# Side-chain replacements in a minibinder against a sea urchin sulfotransferase domain protein

The target is a sulfotransferase domain-containing protein from Strongylocentrotus purpuratus: MTETSQYVIARVESKRRLKAFLDDDLKIIVVIRDPVTRAVSDYVHKLIEVFHGSLPRNESFPITHEGDVLRESIKDTIIDVSTGRLGDGQQLVRLGQYITDLRGLMEVYSRDQLHILDGEAFIEDPLPSLQRVETFLGVPKFYKRDHFRANPQTGFYCAHVPERPFYHCANPKLKGRPHPTLDDDSEGKLRDYYRPFNLQLAKEFDLDFPWLCQ

The starting design is a minibinder of 66 residues: MVEERVIRFEDGRRVVYRTYRTEDGSEVPLLVIYFDPEGRPVLAIISDDVELFFFLASALLRRLRR

Predicted structure:
Amino acid sequence: MTETSQYVIARVESKRRLKAFLDDDLKIIVVIRDPVTRAVSDYVHKLIEVFHGSLPRNESFPITHEGDVLRESIKDTIIDVSTGRLGDGQQLVRLGQYITDLRGLMEVYSRDQLHILDGEAFIEDPLPSLQRVETFLGVPKFYKRDHFRANPQTGFYCAHVPERPFYHCANPKLKGRPHPTLDDDSEGKLRDYYRPFNLQLAKEFDLDFPWLCQ
Amino acid sequence: MVEERVIRFEDGRRVVYRTYRTEDGSEVPLLVIYFDPEGRPVLAIISDDVELFFFLASALLRRLRR
Repeated sequence: MTETSQYVIARVESKRRLKAFLDDDLKIIVVIRDPVTRAVSDYVHKLIEVFHGSLPRNESFPITHEGDVLRESIKDTIIDVSTGRLGDGQQLVRLGQYITDLRGLMEVYSRDQLHILDGEAFIEDPLPSLQRVETFLGVPKFYKRDHFRANPQTGFYCAHVPERPFYHCANPKLKGRPHPTLDDDSEGKLRDYYRPFNLQLAKEFDLDFPWLCQ
Repeated sequence: MVEERVIRFEDGRRVVYRTYRTEDGSEVPLLVIYFDPEGRPVLAIISDDVELFFFLASALLRRLRR
């Protein structure tokens, strides 16, 4: 099945679309997050789609656009109740295997055209991440500490430039949904599942994000 | 369904947003591509987080306006 979510960026269709730009000079920034956090956030997003009537159903349960059967909890969605094991055939789980998609990108582009940005670090403090992007793009340094303030209601930073209006805040309408608590057992199973992929990702792409070792 | 929005600048630069629209009308970004005044693609941004996507794209838009 062809994936349509924002998480399928390096899949065959996205690769073909990017390749059509004929672009030895194209630079690509890919933002990735802790895959456990990504799975929880994706589940919450799918629940919002169910609430708004946006997902088709089989007889008893909504089906995501990726083909997953969506259950009443993330645990029931990702854990096979009969075995107690992670159901790793679900796209909700598999979309956190970033190394597959990034290898797909490297079939078309060189590594020096790609900057992989740690979304967790960016959430915590956008400045170091933006400065690394400025270096990657080859543009003069602009962003400084006094350009950023956290929005106390969302936890996301707004960039503020005292000398000029600055229109770079996270849009509350696109975010701010509550996240369910993932139980320790399900989290452990997800961590165990992702660990070999994350270690390979860190090695192949020379990444040092703290969550890659968990 | 996948949709495109285009923002054009007076100097010929373009930013193309490709988004996925849910049946309830919500818009989820898939990627952003920046084009220079000559029409060449110079930057693509890919993210699985909507807030990070828009924050990063907006911050970089200022850097690309020169």

The site combines a strand edge with the surfaces on either side. The binder's fourth strand pairs with target K27, I29 and V31 through backbone hydrogen bonds. Its helix lies on a largely hydrophobic patch around target F122, L130 and Y143, while its sheet faces the target's N-terminal helix and nearby F21.

Every structure and binding effect described here is computed, not measured. Each trial makes one or more replacements in the incumbent, the best design so far, and is judged against it.

## Trial 1: R18Y

If R18Y is introduced into the binder, binding is predicted to improve greatly. On the binder's second strand, R18 sits close to target R17, pairing like charges. Tyrosine packs against that arginine instead, and binder L30 gains contact with target A10. Relief of repulsion is a plausible cause, perhaps helped by the new packing. R18Y is carried forward.

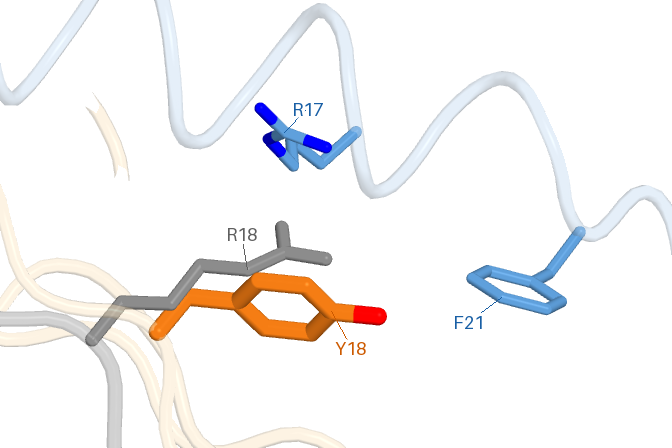
R18Y beside target R17 and F21, with the old side chain in gray, the new one in orange and target residues in blue. In every panel, a dashed line is a polar contact in that particular model; only those that persist from model to model count as bonds in the text.

## Trial 2: L43P

With L43P, the binder likely ranks far below the incumbent. Binder L43, in the pairing strand, rests against target K27, I29 and L137. The proline variant cannot be placed reliably on the target. Proline lacks an amide hydrogen and restricts the backbone, so it probably distorts the strand as well as giving up leucine's packing. Leucine stays.

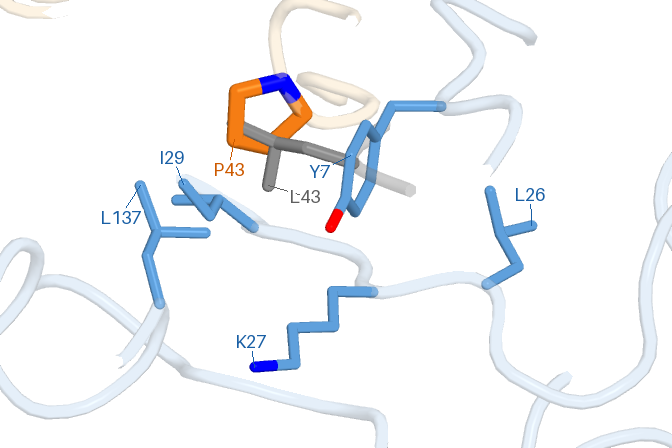
L43P with target Y7, L26, K27, I29 and L137.

## Trial 3: A59L/R62E

Here the binder carries A59L/R62E and is predicted to outperform the incumbent. Both positions lie on its helix. A59 touches target L130 and Y143; leucine keeps these and reaches target F122, F148 and F166. At position 62, a positive charge beside target R164 becomes a glutamate that forms a salt bridge with it. Better hydrophobic filling and matched charges could both help, but their shares cannot be separated. Both replacements are kept.

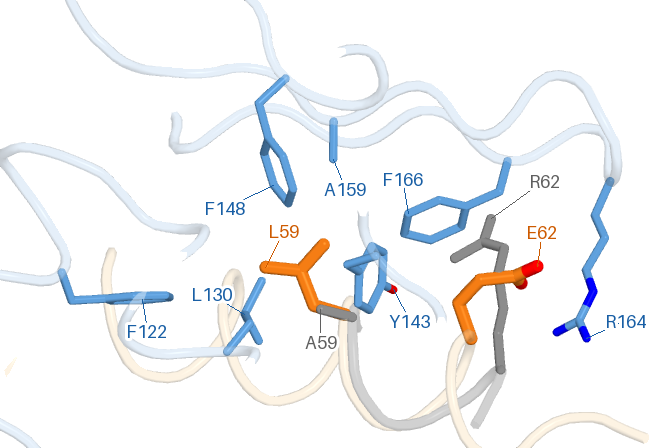
A59L/R62E among target F122, L130, Y143, F148, R164 and F166.

## Trial 4: R66Q

In silico, R66Q should leave affinity about where it is. The binder's terminal R66 has no lasting contact with the target, and glutamine only grazes target R164. A residue so loosely engaged presumably has little to gain or lose. The incumbent stands.

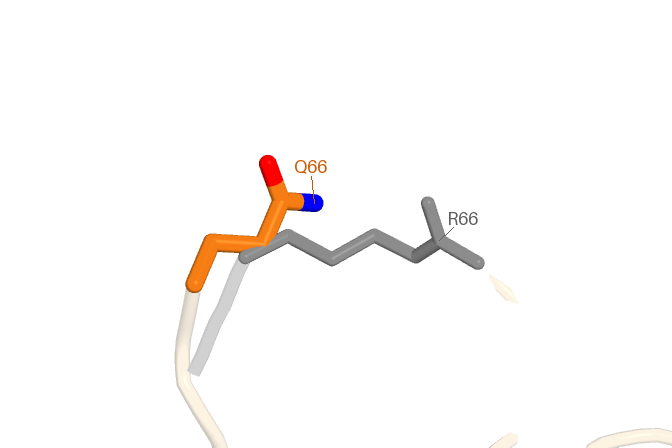
R66Q, with no target residue near enough to be drawn.

## Trial 5: A44Y

The modeled complex suggests that A44Y loosens binding greatly. Binder A44 hydrogen-bonds through its backbone to target K27 and I29. Tyrosine preserves that pairing and adds packing against target L18, L26 and I28. However, binder L31 and F35 lose their respective contacts with target L18 and F21, and binder D48 loses its salt bridge to target R11. The ring seems to wedge the neighboring surfaces apart. Alanine stays.

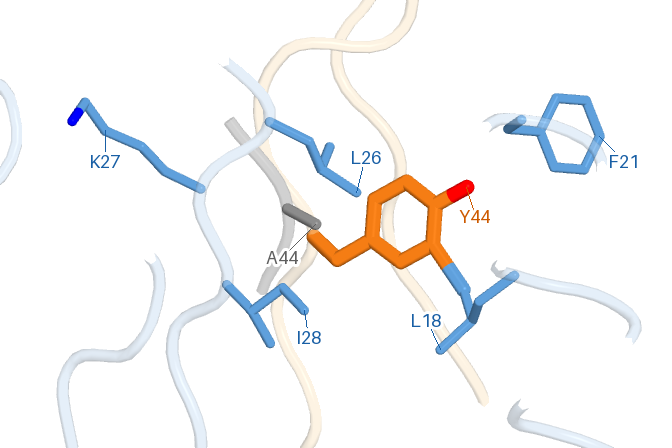
A44Y with target L18, F21, L26, K27 and I28.

## Trial 6: F35S

If F35S is introduced, binding is expected to stay about the same. F35, on the binder's third strand, leans on target F21, whereas serine makes no persistent contact. The ring appears dispensable, perhaps because binder I33 and P41 also cover that target residue. The replacement is not adopted.

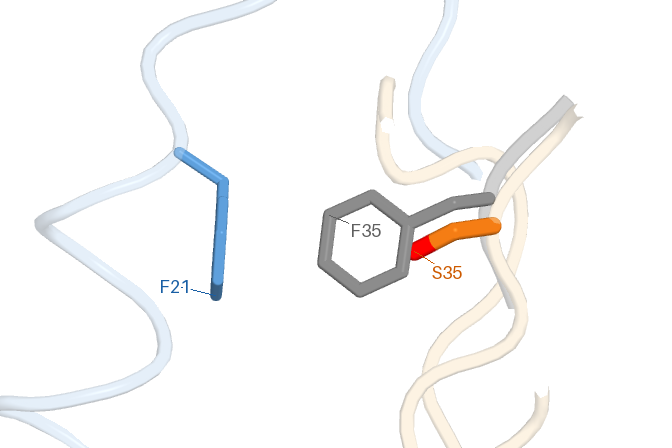
F35S beside target F21.

## Trial 7: L43F

With L43F, the binder likely ranks alongside the incumbent. Leucine touches target K27, I29 and L137, and phenylalanine retains only L137. Set beside the proline result, this suggests that a backbone suited to a strand matters more here than the exact packing. Leucine is retained.

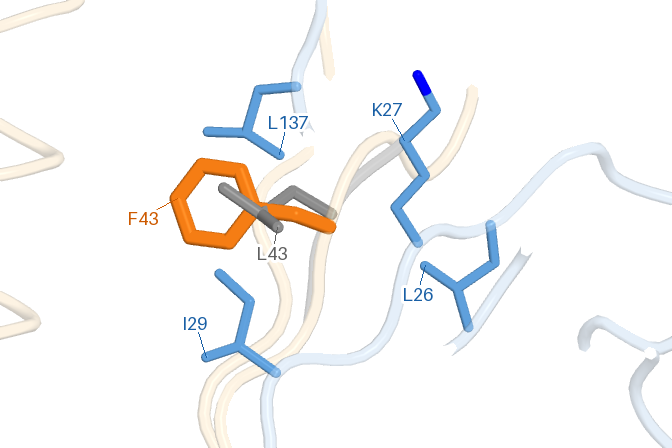
L43F with target L26, K27, I29 and L137.

## Trial 8: L59I

This version carries L59I and is predicted to match the incumbent. Isoleucine keeps contact with target L130, Y143 and F166, giving up F122 and F148 while reaching A159. The backbone hydrogen bond to target Y143 persists. The pocket apparently accepts either shape of a medium aliphatic side chain. The incumbent keeps L59.

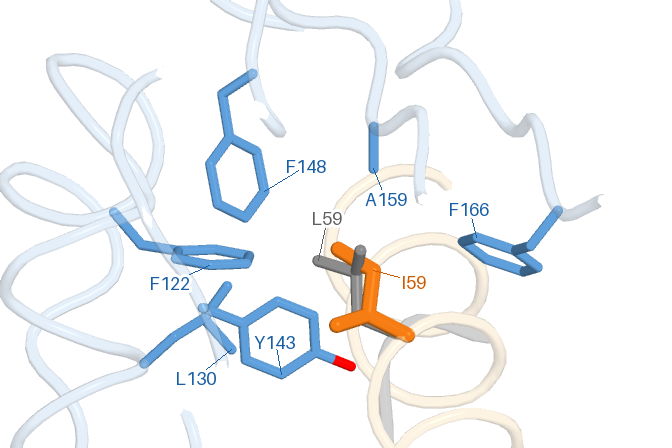
L59I among target F122, L130, Y143, F148, A159 and F166.

## Trial 9: S47G

In silico, S47G should not appreciably alter affinity. At the end of the binder's pairing strand, S47 sits against target V31, which glycine hardly reaches. Neighboring binder I46 gains packing with target L18, I28 and L105, possibly offsetting the loss. Serine stays.

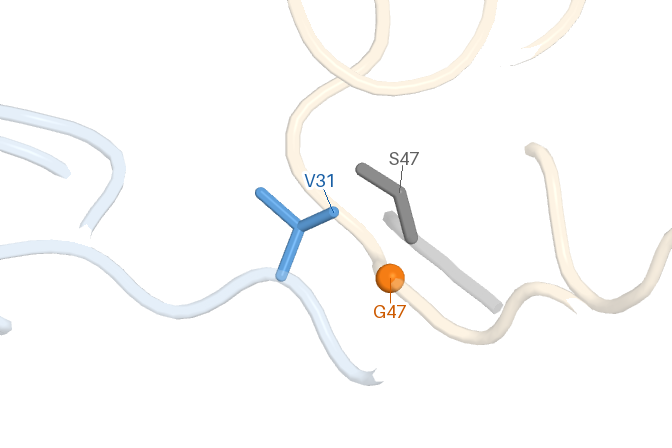
S47G beside target V31.

## Trial 10: S58E

The modeled complex suggests that S58E tightens binding. On the binder's helix, S58 both touches and hydrogen-bonds to target H168. Glutamate keeps the packing without the hydrogen bond, so the contacts do not explain the gain. Its greater helix propensity, or its negative charge near a basic stretch of the target, might contribute. S58E joins the incumbent.

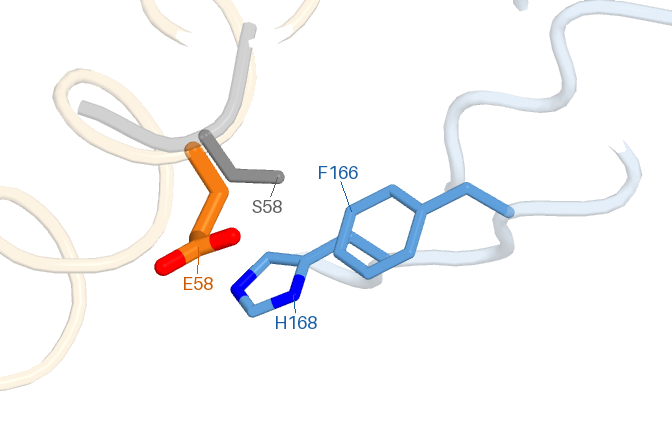
S58E with target F166 and H168.

## Trial 11: L59F

If L59F is introduced, binding is predicted to weaken. Phenylalanine retains leucine's contacts with target F122, L130, Y143 and F148 and extends to A159 and H168, but binder E62 loses its packing against target F166. Since isoleucine is tolerated, the likely problem is a ring too bulky or rigid for the pocket. Leucine stays.

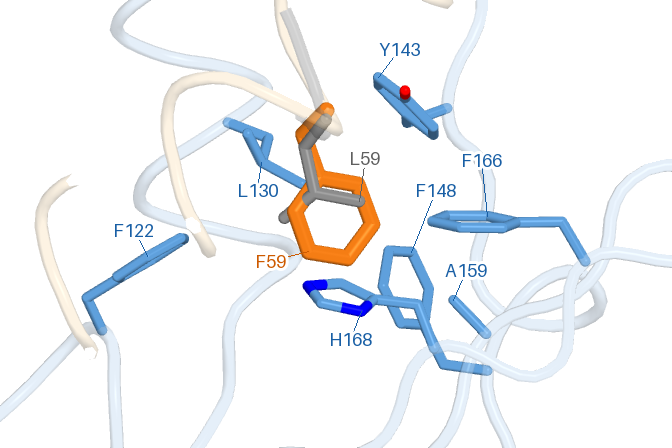
L59F among target F122, L130, Y143, F148, A159, F166 and H168.

## Trial 12: V42I

With V42I, the binder likely ranks level with the incumbent. Valine and isoleucine make the same backbone hydrogen bond from the pairing strand to target K27. Both are beta-branched and suit a strand, which probably explains the tolerance. Valine is retained.

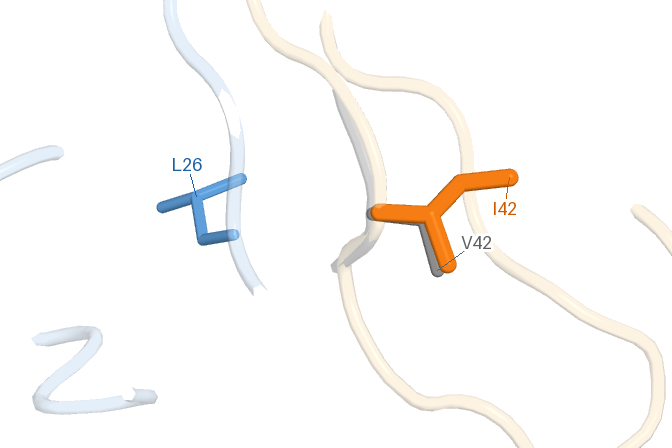
V42I beside target L26.

## Trial 13: L52I/E62Y

Here the binder's helix carries L52I/E62Y, and its computed binding matches the incumbent's. Like leucine, I52 contacts target V31, R33, G119, F122 and I123. Y62 gives up the salt bridge and backbone hydrogen bond to target R164 and lies against target F142, V161 and F166. Aromatic packing may compensate for the lost polar interactions, although the two replacements could also mask each other. Neither is kept.

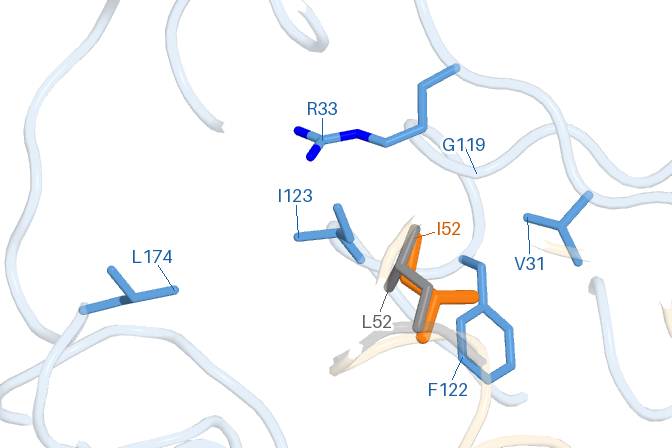
L52I with target V31, R33, G119, F122, I123 and L174.

## Trial 14: I45Y

In silico, I45Y should lower affinity. In the binder's pairing strand, I45 only brushes target I29, while tyrosine presses against target I29 and V31. Meanwhile, binder L52, F55 and L56 lose contact with target V31, P126 and L117, respectively. The ring plausibly unsettles the binder's helix, outweighing gains elsewhere. Isoleucine stays.

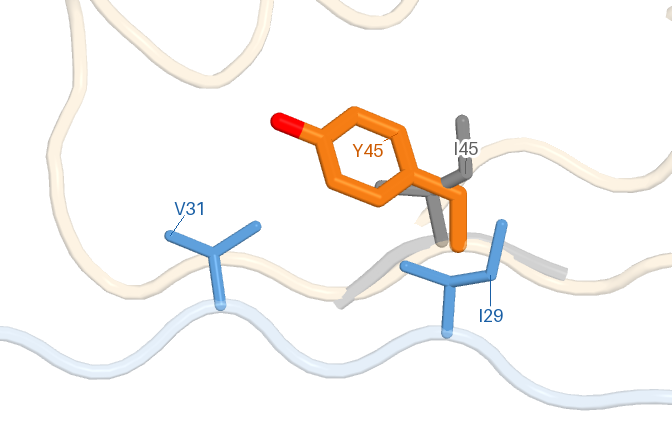
I45Y beside target I29 and V31.

## Trial 15: P41Y

The modeled complex suggests that P41Y loosens binding sharply. In the binder loop leading into the pairing strand, either residue contacts target F21. Farther away, binder Y20, V28 and L30 lose their packing against target Q6, Y7 and A10, respectively. Proline may hold the loop in a shape that positions the sheet against the target's helix. It is retained.

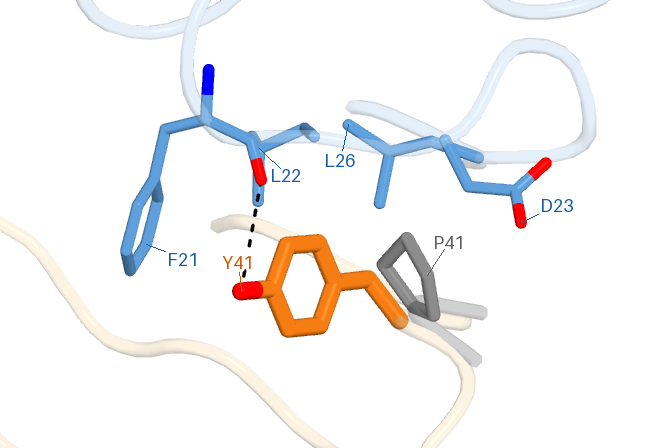
P41Y with target F21, L22, D23 and L26.

## Trial 16: R66Q

If R66Q is introduced into the incumbent that now includes E58, predicted binding stays about the same. Binder R66 now lies near the like charge of target R164, which glutamine merely skims. Removing that repulsion achieves little, perhaps because a chain end can easily move away. Arginine stays.

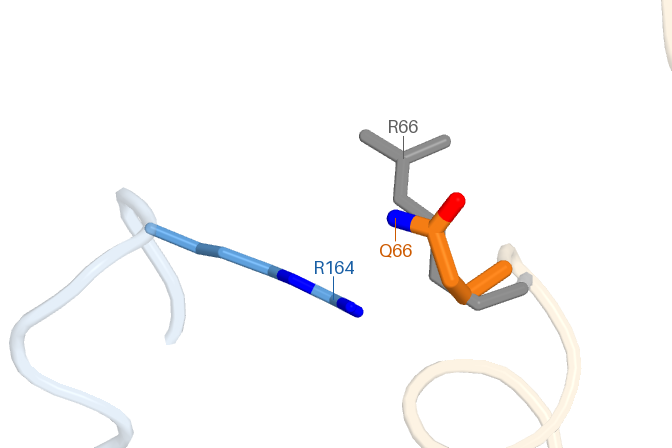
R66Q beside target R164.

## Trial 17: F54Q

With F54Q, the binder likely ranks below the incumbent. Both residues make only glancing contact from the binder's helix to target H168, so the local contacts do not explain the loss. Elsewhere, binder V28 leaves target Y7, and binder E23 approaches the like charge of target E3. Phenylalanine may support the binder's own fold, and it is kept.

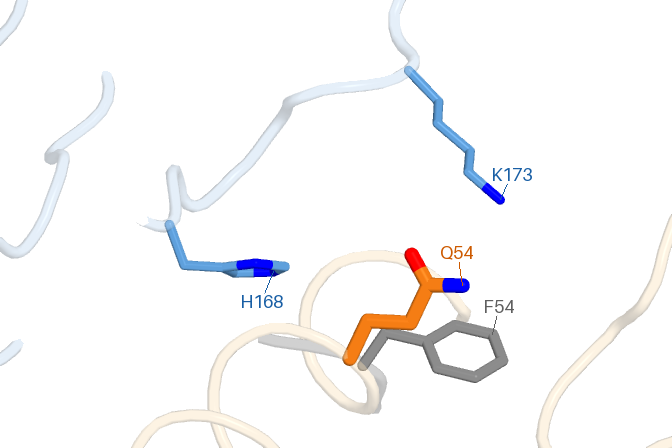
F54Q with target H168 and K173.

## Trial 18: E58S/E62Q

This version carries E58S/E62Q and is predicted to underperform the incumbent. On the binder's helix, position 58 shifts its packing from target H168 to F166. Q62 keeps the backbone hydrogen bond to target R164 but loses the salt bridge. E58S undoes the favorable replacement of trial 10 and probably contributes; the cost of E62Q alone is unknown. Both glutamates stay.

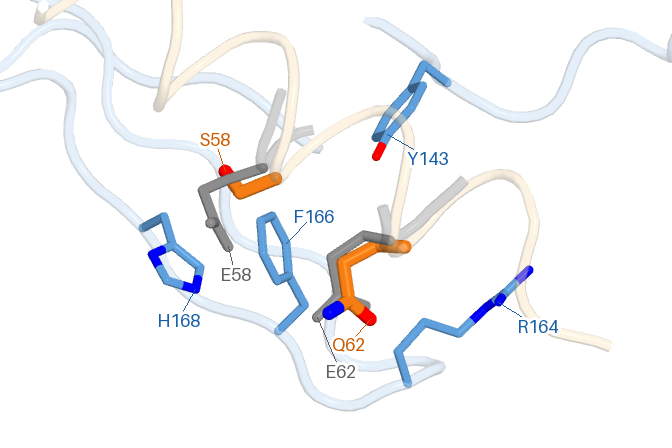
E58S/E62Q with target Y143, R164, F166 and H168.

## The resulting design

The best design carries R18Y/S58E/A59L/R62E, ranks far above the start in predicted binding, and has a confidently modeled interface.

Its sequence is: MVEERVIRFEDGRRVVYYTYRTEDGSEVPLLVIYFDPEGRPVLAIISDDVELFFFLAELLLERLRR

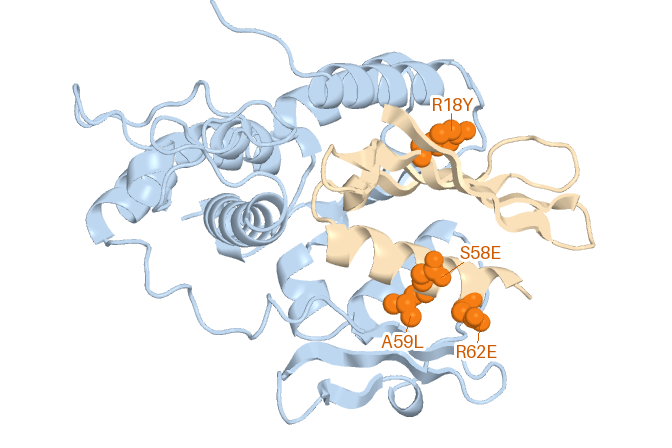
The whole final complex, with the target in pale blue, the binder in pale orange and side chains that differ from the start as orange spheres.

## What this target wants from a binder

The predictions favor an intact strand in which binder V42, A44 and I46 pair with target K27, I29 and V31. They favor proline at binder position 41, a small residue at 44, and isoleucine over tyrosine at 45. Position 42 accepts valine or isoleucine, and 43 accepts leucine or phenylalanine.

On the binder's helix, L52, F55, L56, L59 and L60 cover the hydrophobic patch, with a medium aliphatic side chain preferred at 59. Phenylalanine at 54 is worth keeping despite its slight contact. Around the rim, modeled salt bridges join binder D48, D49, E62 and R63 to target R11, R33, R164 and E134, respectively. Glutamate is favored at 58 and suits 62, although tyrosine at 62 is tolerated together with L52I.

At binder position 18, the predictions strongly favor tyrosine over arginine. Its packing against target R17 does not persist in the final model, which suggests that avoiding the positive charge matters most. They disfavor proline within the pairing strand and aromatic rings at 41, 44, 45 and 59, where the extra bulk comes with lost contacts elsewhere in the interface.